The target is a YCII-related domain-containing protein from Verrucomicrobiota.

Target sequence: MSTSPAPASTPFMLIFRNTGAENYRHLSASQQQELVGRWNAWFENLVNQGKATIGQPLEDATRIVAGPGGARIVDGPFPETKEAVGGFVTLQVSGLAEATAIAQRHPGLDYGMLIEVREMTPHCHLGVNTKSVPATA

Starting minibinder: HELVERLDVAIGNLEELVERAEPSIRAQAERLLAKIQALRNDPGFDPDRPEDQEIAEKLIGRFLEIMMTTGFGARRR

Computed backbone of the complex, before any changes:
Amino acid sequence: MSTSPAPASTPFMLIFRNTGAENYRHLSASQQQELVGRWNAWFENLVNQGKATIGQPLEDATRIVAGPGGARIVDGPFPETKEAVGGFVTLQVSGLAEATAIAQRHPGLDYGMLIEVREMTPHCHLGVNTKSVPATA
Amino acid sequence: HELVERLDVAIGNLEELVERAEPSIRAQAERLLAKIQALRNDPGFDPDRPEDQEIAEKLIGRFLEIMMTTGFGARRR
């Protein structure tokens, strides 16, 4: 019987904000190791289930480029502000509810991290190709 | 000294990250590891000196930021 479908999956991005170093300034050595352990458990579990694909921490330095011809260049949100993006993870999950539940268990939330949960689409409105993983039926 | 222990925790975890992470994350971890090791191995480092404490705190915080925002941790086969 060949009716064992692949799990349906939809690509999501978890965008991590307010991830600045000041959030962790008061941790003891044992608290640091415990936090690392909680992160490893969170991410490893997702990888083992085939649900996490790409994650990337971002560097602190940032610029915003704006205006016609890119003429305006300003410093972006400081890394320690709530608006700064510190990194992201992509997920392959059944939908927004699952992506949200995964985000809710991220240990960084105890330290002020904000997580934006966004569905990714395989097609850009501007006609460029994307590299999102196709959903399977 | 607690600060020294915190630096050593960061070093050990960054060494593991360097071994296991994707190339872009590995490069980031390598740069931070080198900075922490340079501080830790500096004969003039004094964990009771406020200037050295501030440098160490920024590096430790950066280590935790990388850990909390990275997508590393997948076991390699």

All structures and binding effects here are model predictions, and experiments might show otherwise.

The first variant combines Arg6→Asn in binder helix 1 with Ser24→Gln in helix 2. Arg6 lies against target Ser28, Ala29 and Gln32 and hydrogen-bonds to Gln32 and the Leu27 backbone, while Ser24 hydrogen-bonds to target Gln56. The variant is a poorer predicted binder. Asn6 keeps backbone hydrogen bonds but covers less of this patch, and Gln24 touches target Gln56 without bonding to it. Either loss could be responsible.

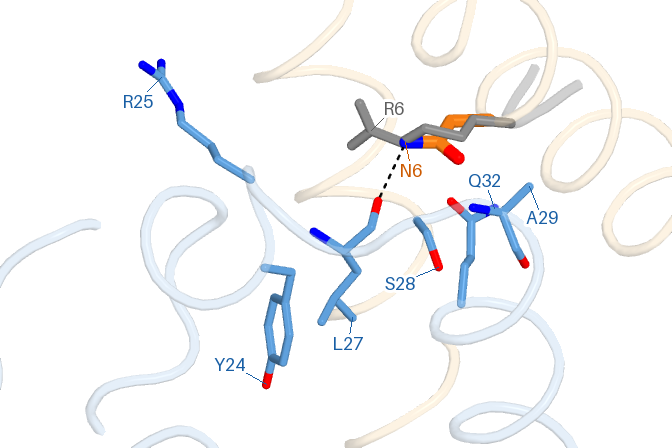
Arg6→Asn near target Leu27, Ser28, Ala29 and Gln32, with the old side chain gray, the new one orange and target residues blue. Each close-up shows one of several predicted models, with close polar atoms joined by dashes; the text goes by what most predictions agree on, which may be fewer bonds.

Thr70→Val alters the loop after binder helix 3, where threonine rests on target Trp39 and Pro57. The substitution is predicted to be tolerated, and the parent is retained. Valine only grazes Pro57 and nearby target residues. Its shape resembles threonine's, so the hydroxyl seems dispensable.

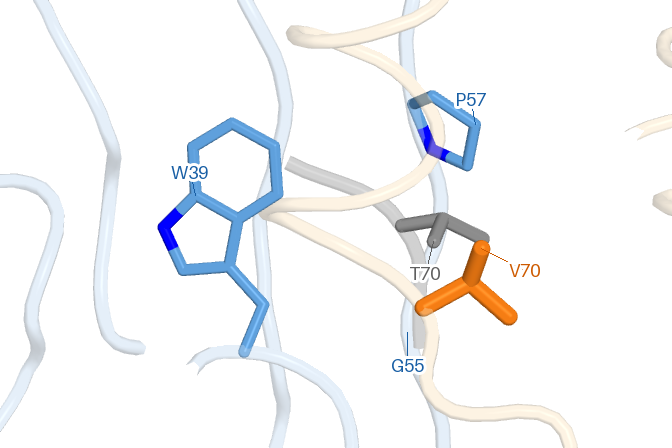
Thr70→Val with target Trp39, Gly55 and Pro57.

Arg6→Phe and Val9→Met both fall in binder helix 1, replacing the arginine bonded to target Leu27 and Gln32 and a valine touching target Ala29 and Gln33. The pair ranks worse. Both new side chains pack against the target, but the hydrogen bonds at position 6 disappear, as does that from binder Glu2 to the target Ala29 backbone. Hydrophobic contact may be a poor replacement on this polar surface.

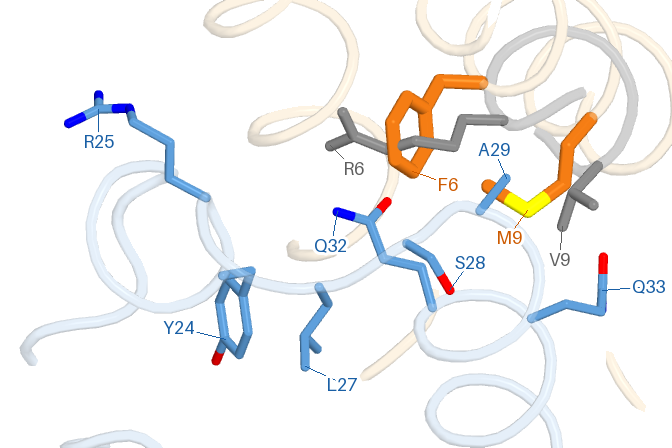
Arg6→Phe and Val9→Met beside target Leu27, Ser28, Ala29, Gln32 and Gln33.

Gly61→Leu in binder helix 3 accompanies Arg75→His in the terminal loop. The original residues merely brush target Ala21 and Glu44, respectively. The ranking is essentially unchanged, and the parent stays. Leu61 reaches target Asn18, Ala21 and Tyr24, and His75 meets target Glu44. These gains may be offset as binder Arg62 loses its salt bridge to target Glu59 and binder Glu65 leaves target Thr19.

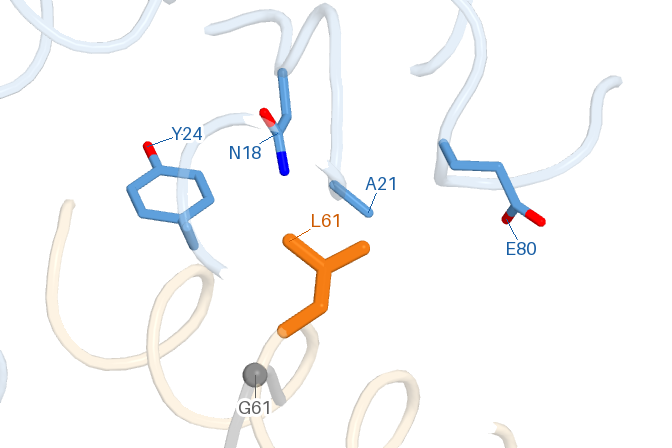
Gly61→Leu among target Asn18, Ala21 and Tyr24.

Arg6→Glu reverses the binder's charge beside target Leu27 and Gln32, while Gly71→Asp replaces a loop glycine lying loosely against target Trp39, Phe43 and Val89. This variant is a far poorer predicted binder. It cannot be placed reliably on the target, so contacts offer no explanation. Losing the arginine's hydrogen bonds and forcing a carboxylate among hydrophobic residues are both plausible costs.

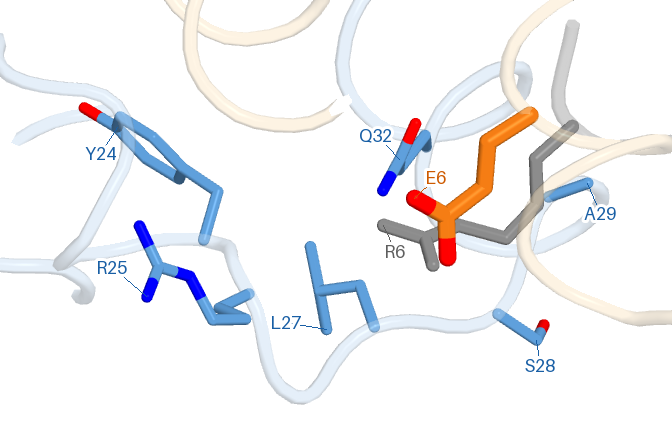
Arg6→Glu with target Leu27, Ser28, Ala29 and Gln32.

The next variant carries Glu65→Thr in binder helix 3 and Arg75→Tyr in the loop. Glu65 hydrogen-bonds to target Thr19 but sits near the like charge of target Asp60, and Arg75 scarcely reaches target Glu44. The combination is predicted to be advantageous and becomes the parent. Thr65 packs against target Gly86, and Tyr75 hydrogen-bonds to the backbone of target Gly55 in a strand. Relieved repulsion and the new bond may each help.

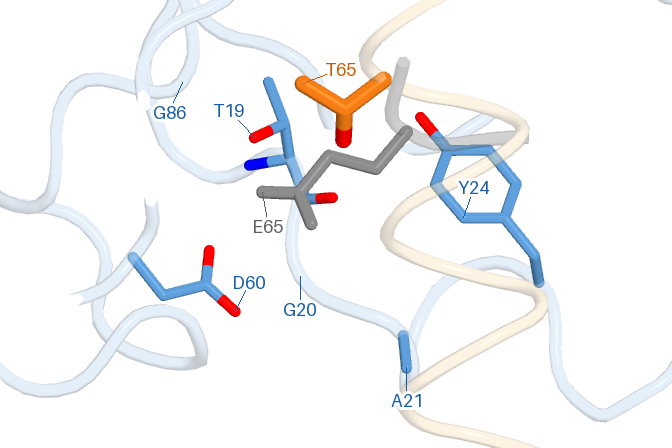
Glu65→Thr near target Thr19, Asp60 and Gly86.

Met68→Gln changes a binder helix 3 residue that contacts target Tyr24, Trp39 and Met113 and bonds through its backbone to target His106. The variant is a better predicted binder and is carried forward. Glutamine preserves these contacts and adds hydrogen bonds to target Tyr24 and the Thr19 backbone, while binder Thr65 also gains a bond to Thr19. An amide of roughly methionine's length probably fills the same space while satisfying the pocket's polar groups.

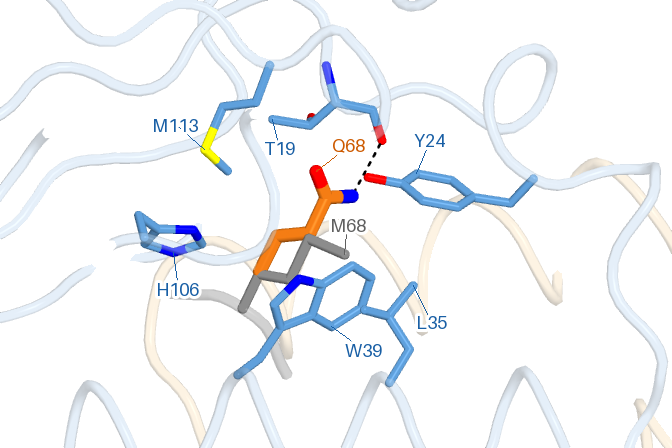
Met68→Gln among target Thr19, Tyr24, Trp39, His106 and Met113.

Thr65→Asp replaces a binder residue that now touches target Gly86 and hydrogen-bonds to both the side chain and backbone of target Thr19. The substitution is predicted to be severely damaging. Aspartate loses these contacts and lies near target Asp60, and binder Arg62 loses its bond to the target Leu58 backbone. Charge repulsion, also possible with the original glutamate, probably compounds the lost bonds.

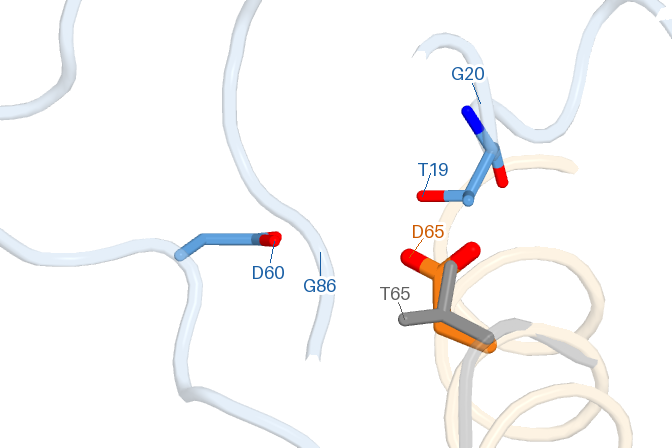
Thr65→Asp with target Thr19, Asp60 and Gly86.

Glu54→Ile in binder helix 3 is paired with Thr70→Gly. In the parent, Glu54 forms a salt bridge with target Arg25, and Thr70 lies on target Pro57. Together they rank much worse. Neither new residue holds a steady target contact. Isoleucine cannot pair with a charge, and glycine, unlike the tolerated valine, may leave the loop too flexible.

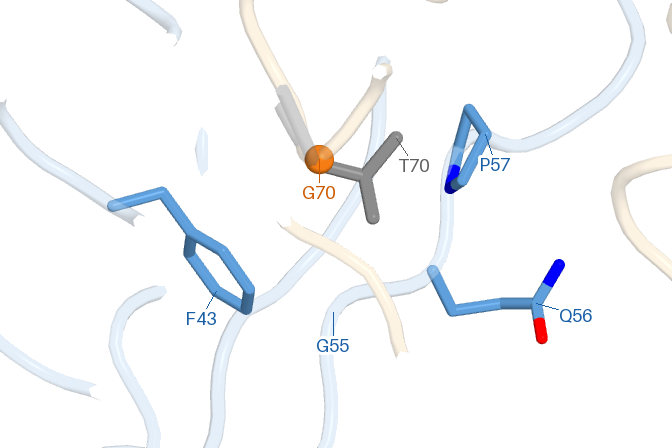
Thr70→Gly near target Phe43, Gly55, Gln56 and Pro57.

Gln28→Phe in binder helix 2 comes with Thr65→Ser. Gln28 contacts target Pro57 and Glu59 and hydrogen-bonds to the Pro57 backbone, while Thr65 bonds to target Thr19. The result is a much poorer predicted binder. Phe28 keeps the packing without the bond, and Ser65 only skims target Gly86. Threonine's methyl group may help position its hydroxyl, although the change at position 28 could also explain the decline.

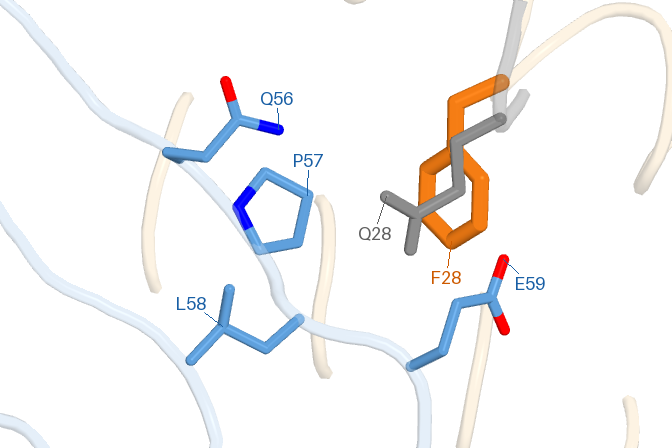
Gln28→Phe beside target Pro57 and Glu59.

Glu54→Leu and Ile66→Leu, both in binder helix 3, replace the partner of target Arg25 and a residue resting on target Pro57. This variant ranks far worse than the parent. Leu66 still meets the proline, whereas Leu54 has no stable partner. The missing salt bridge, shared with the Ile54 variant, is a likely cause, though neither variant isolates it.

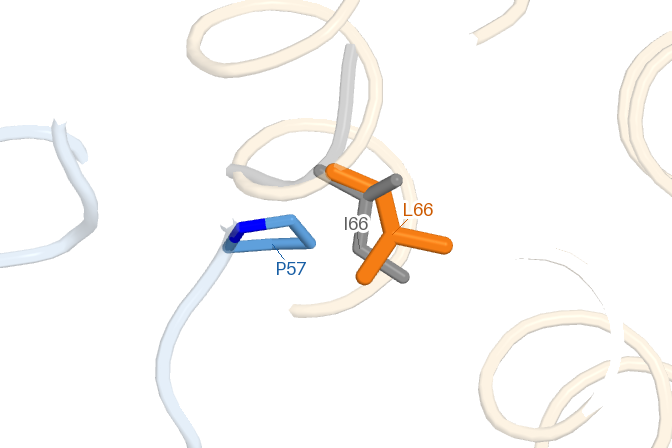
Ile66→Leu next to target Pro57.

Thr70→Leu and Tyr75→Thr alter the binder's terminal loop. Thr70 touches target Pro57, and in the current parent Tyr75 spreads across target Phe43, Val47 and the stretch from Ala52 to Gly55. The pair is predicted to be strongly damaging. Leu70 contacts target Gly55 and Pro57, but Thr75 makes no lasting contact, suggesting that a small side chain cannot cover the ring's largely hydrophobic patch.

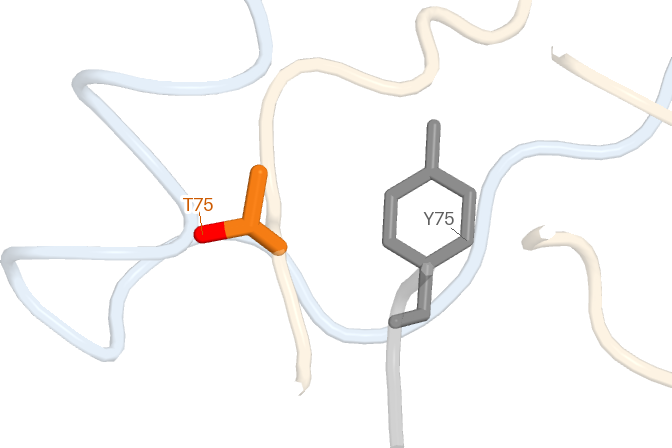
Tyr75→Thr, with the parent binder superposed on the variant's pose.

Met67→Ile in binder helix 3 is combined with Phe72→Ser in the loop. Met67 lies against target Val36 and Trp39, while Phe72 packs against target Asn40 and bonds to it through its own backbone. The variant ranks worse. Ile67 keeps both partners, and Ser72 trades packing for another hydrogen bond to Asn40. That bond may not compensate for the ring, or branched isoleucine may suit the helix less well.

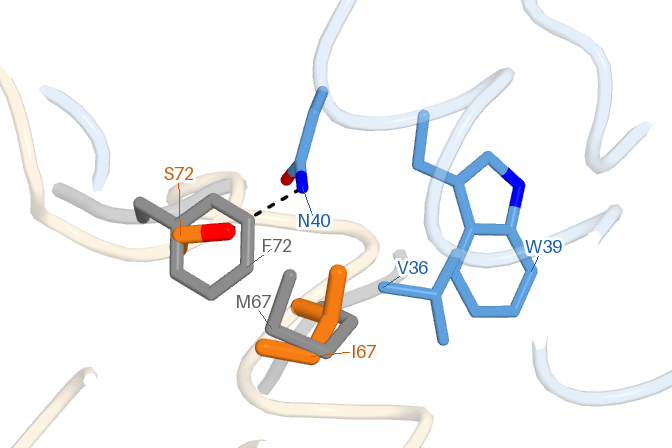
Met67→Ile and Phe72→Ser with target Val36, Trp39 and Asn40.

Glu2→Tyr in binder helix 1 joins Tyr75→Gly. Glu2 touches target Ser28 and hydrogen-bonds to the Ala29 backbone, and Tyr75 covers the patch around target Phe43 and Val47. A far poorer predicted binder results. Tyr2 retains only the Ser28 contact, and Gly75 has no steady contact. This again suggests a role for the ring at position 75, although the lost Glu2 bond may contribute.

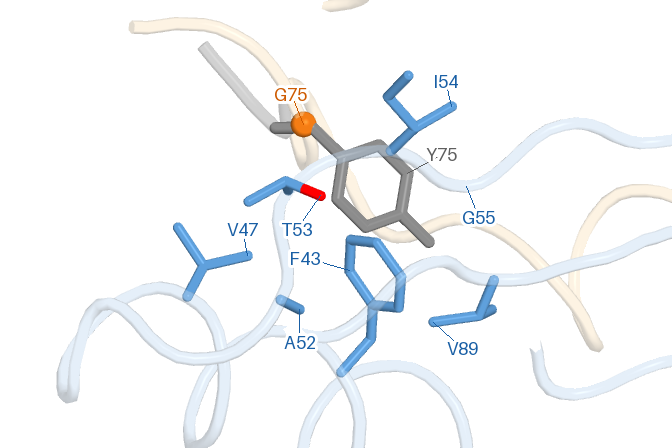
Tyr75→Gly near target Phe43, Val47 and Ala52 through Gly55.

Phe72→Ser is next paired with Arg77→Trp at the binder's C terminus. Phe72 rests on target Asn40, whereas Arg77 hardly reaches target Val47. These substitutions are predicted to be damaging. Ser72 keeps only its backbone bond. Trp77 lies along target Ala52 through Gly55, but binder Tyr75 loses contact with target Thr53, so the two rings may compete for one surface.

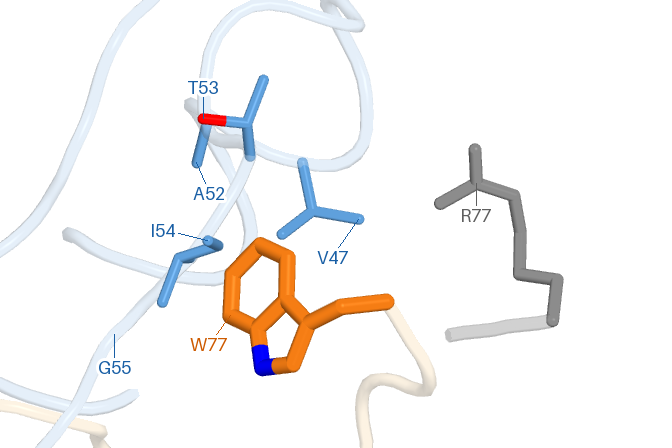
Arg77→Trp beside target Val47 and Ala52 through Gly55, with the parent binder superposed on the variant's pose.

Ile25→Leu in binder helix 2 and Phe72→Lys replace residues that contact target Pro57 and Asn40, respectively. The variant is a poorer predicted binder. Both new residues keep those contacts, and only small shifts occur elsewhere, leaving the decline largely unexplained. All three variants lacking Phe72 rank worse, but each carries a second substitution.

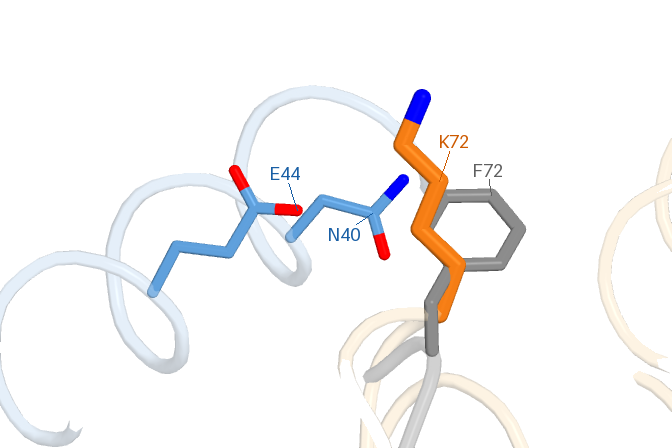
Phe72→Lys with target Asn40 and Glu44.

Arg20→Lys in binder helix 1 keeps the positive charge of a residue that forms a salt bridge with target Glu44. It ranks worse. Lysine makes no persistent target contact, and binder Thr65 loses its side-chain bond to target Thr19. Arginine's longer reach and broad guanidinium group probably sustain a bridge that charge alone does not.

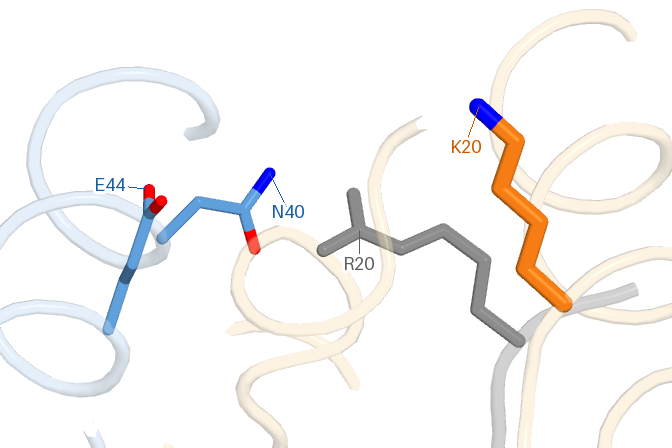
Arg20→Lys near target Asn40 and Glu44.

The best design carries Glu65→Thr, Met68→Gln and Arg75→Tyr. It is a far better predicted binder than the starting design, with a confidently modelled interface.

Final sequence: HELVERLDVAIGNLEELVERAEPSIRAQAERLLAKIQALRNDPGFDPDRPEDQEIAEKLIGRFLTIMQTTGFGAYRR

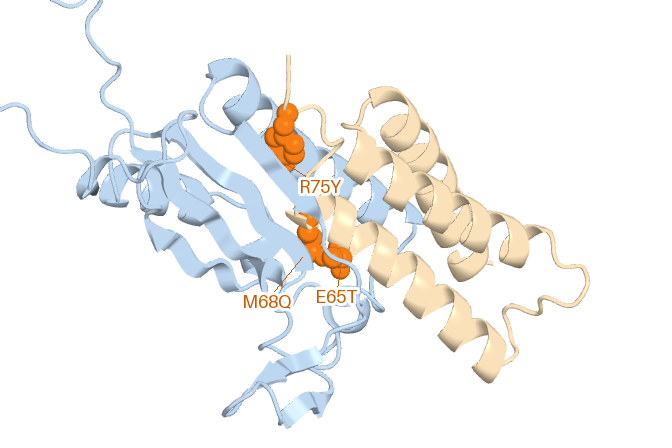
The final complex, with the target pale blue, the binder pale orange and side chains that differ from the start as orange spheres.

The predictions favor neutral hydrogen-bonding side chains at the center of the interface: threonine at binder position 65 against target Thr19, and glutamine at 68 reaching target Thr19 and Tyr24. Single substitutions support both choices. Around them, binder Phe63, Leu64 and Met67 provide hydrophobic cover for target Val36 and Trp39, while binder Ile25, Ile66 and a small branched residue at 70 meet target Pro57.

At the edges, the models favor arginine at binder position 20 for target Glu44. Evidence from paired substitutions also supports Arg6 for target Leu27 and Gln32, Glu54 for target Arg25, Phe72 against target Asn40, and Tyr75 over target Phe43, Val47 and the adjacent strand. The predictions disfavor an acidic residue at binder position 65 near target Asp60 and, less certainly, shrinking the loop's aromatic residues or exchanging hydrogen bonds and salt bridges for hydrophobic bulk.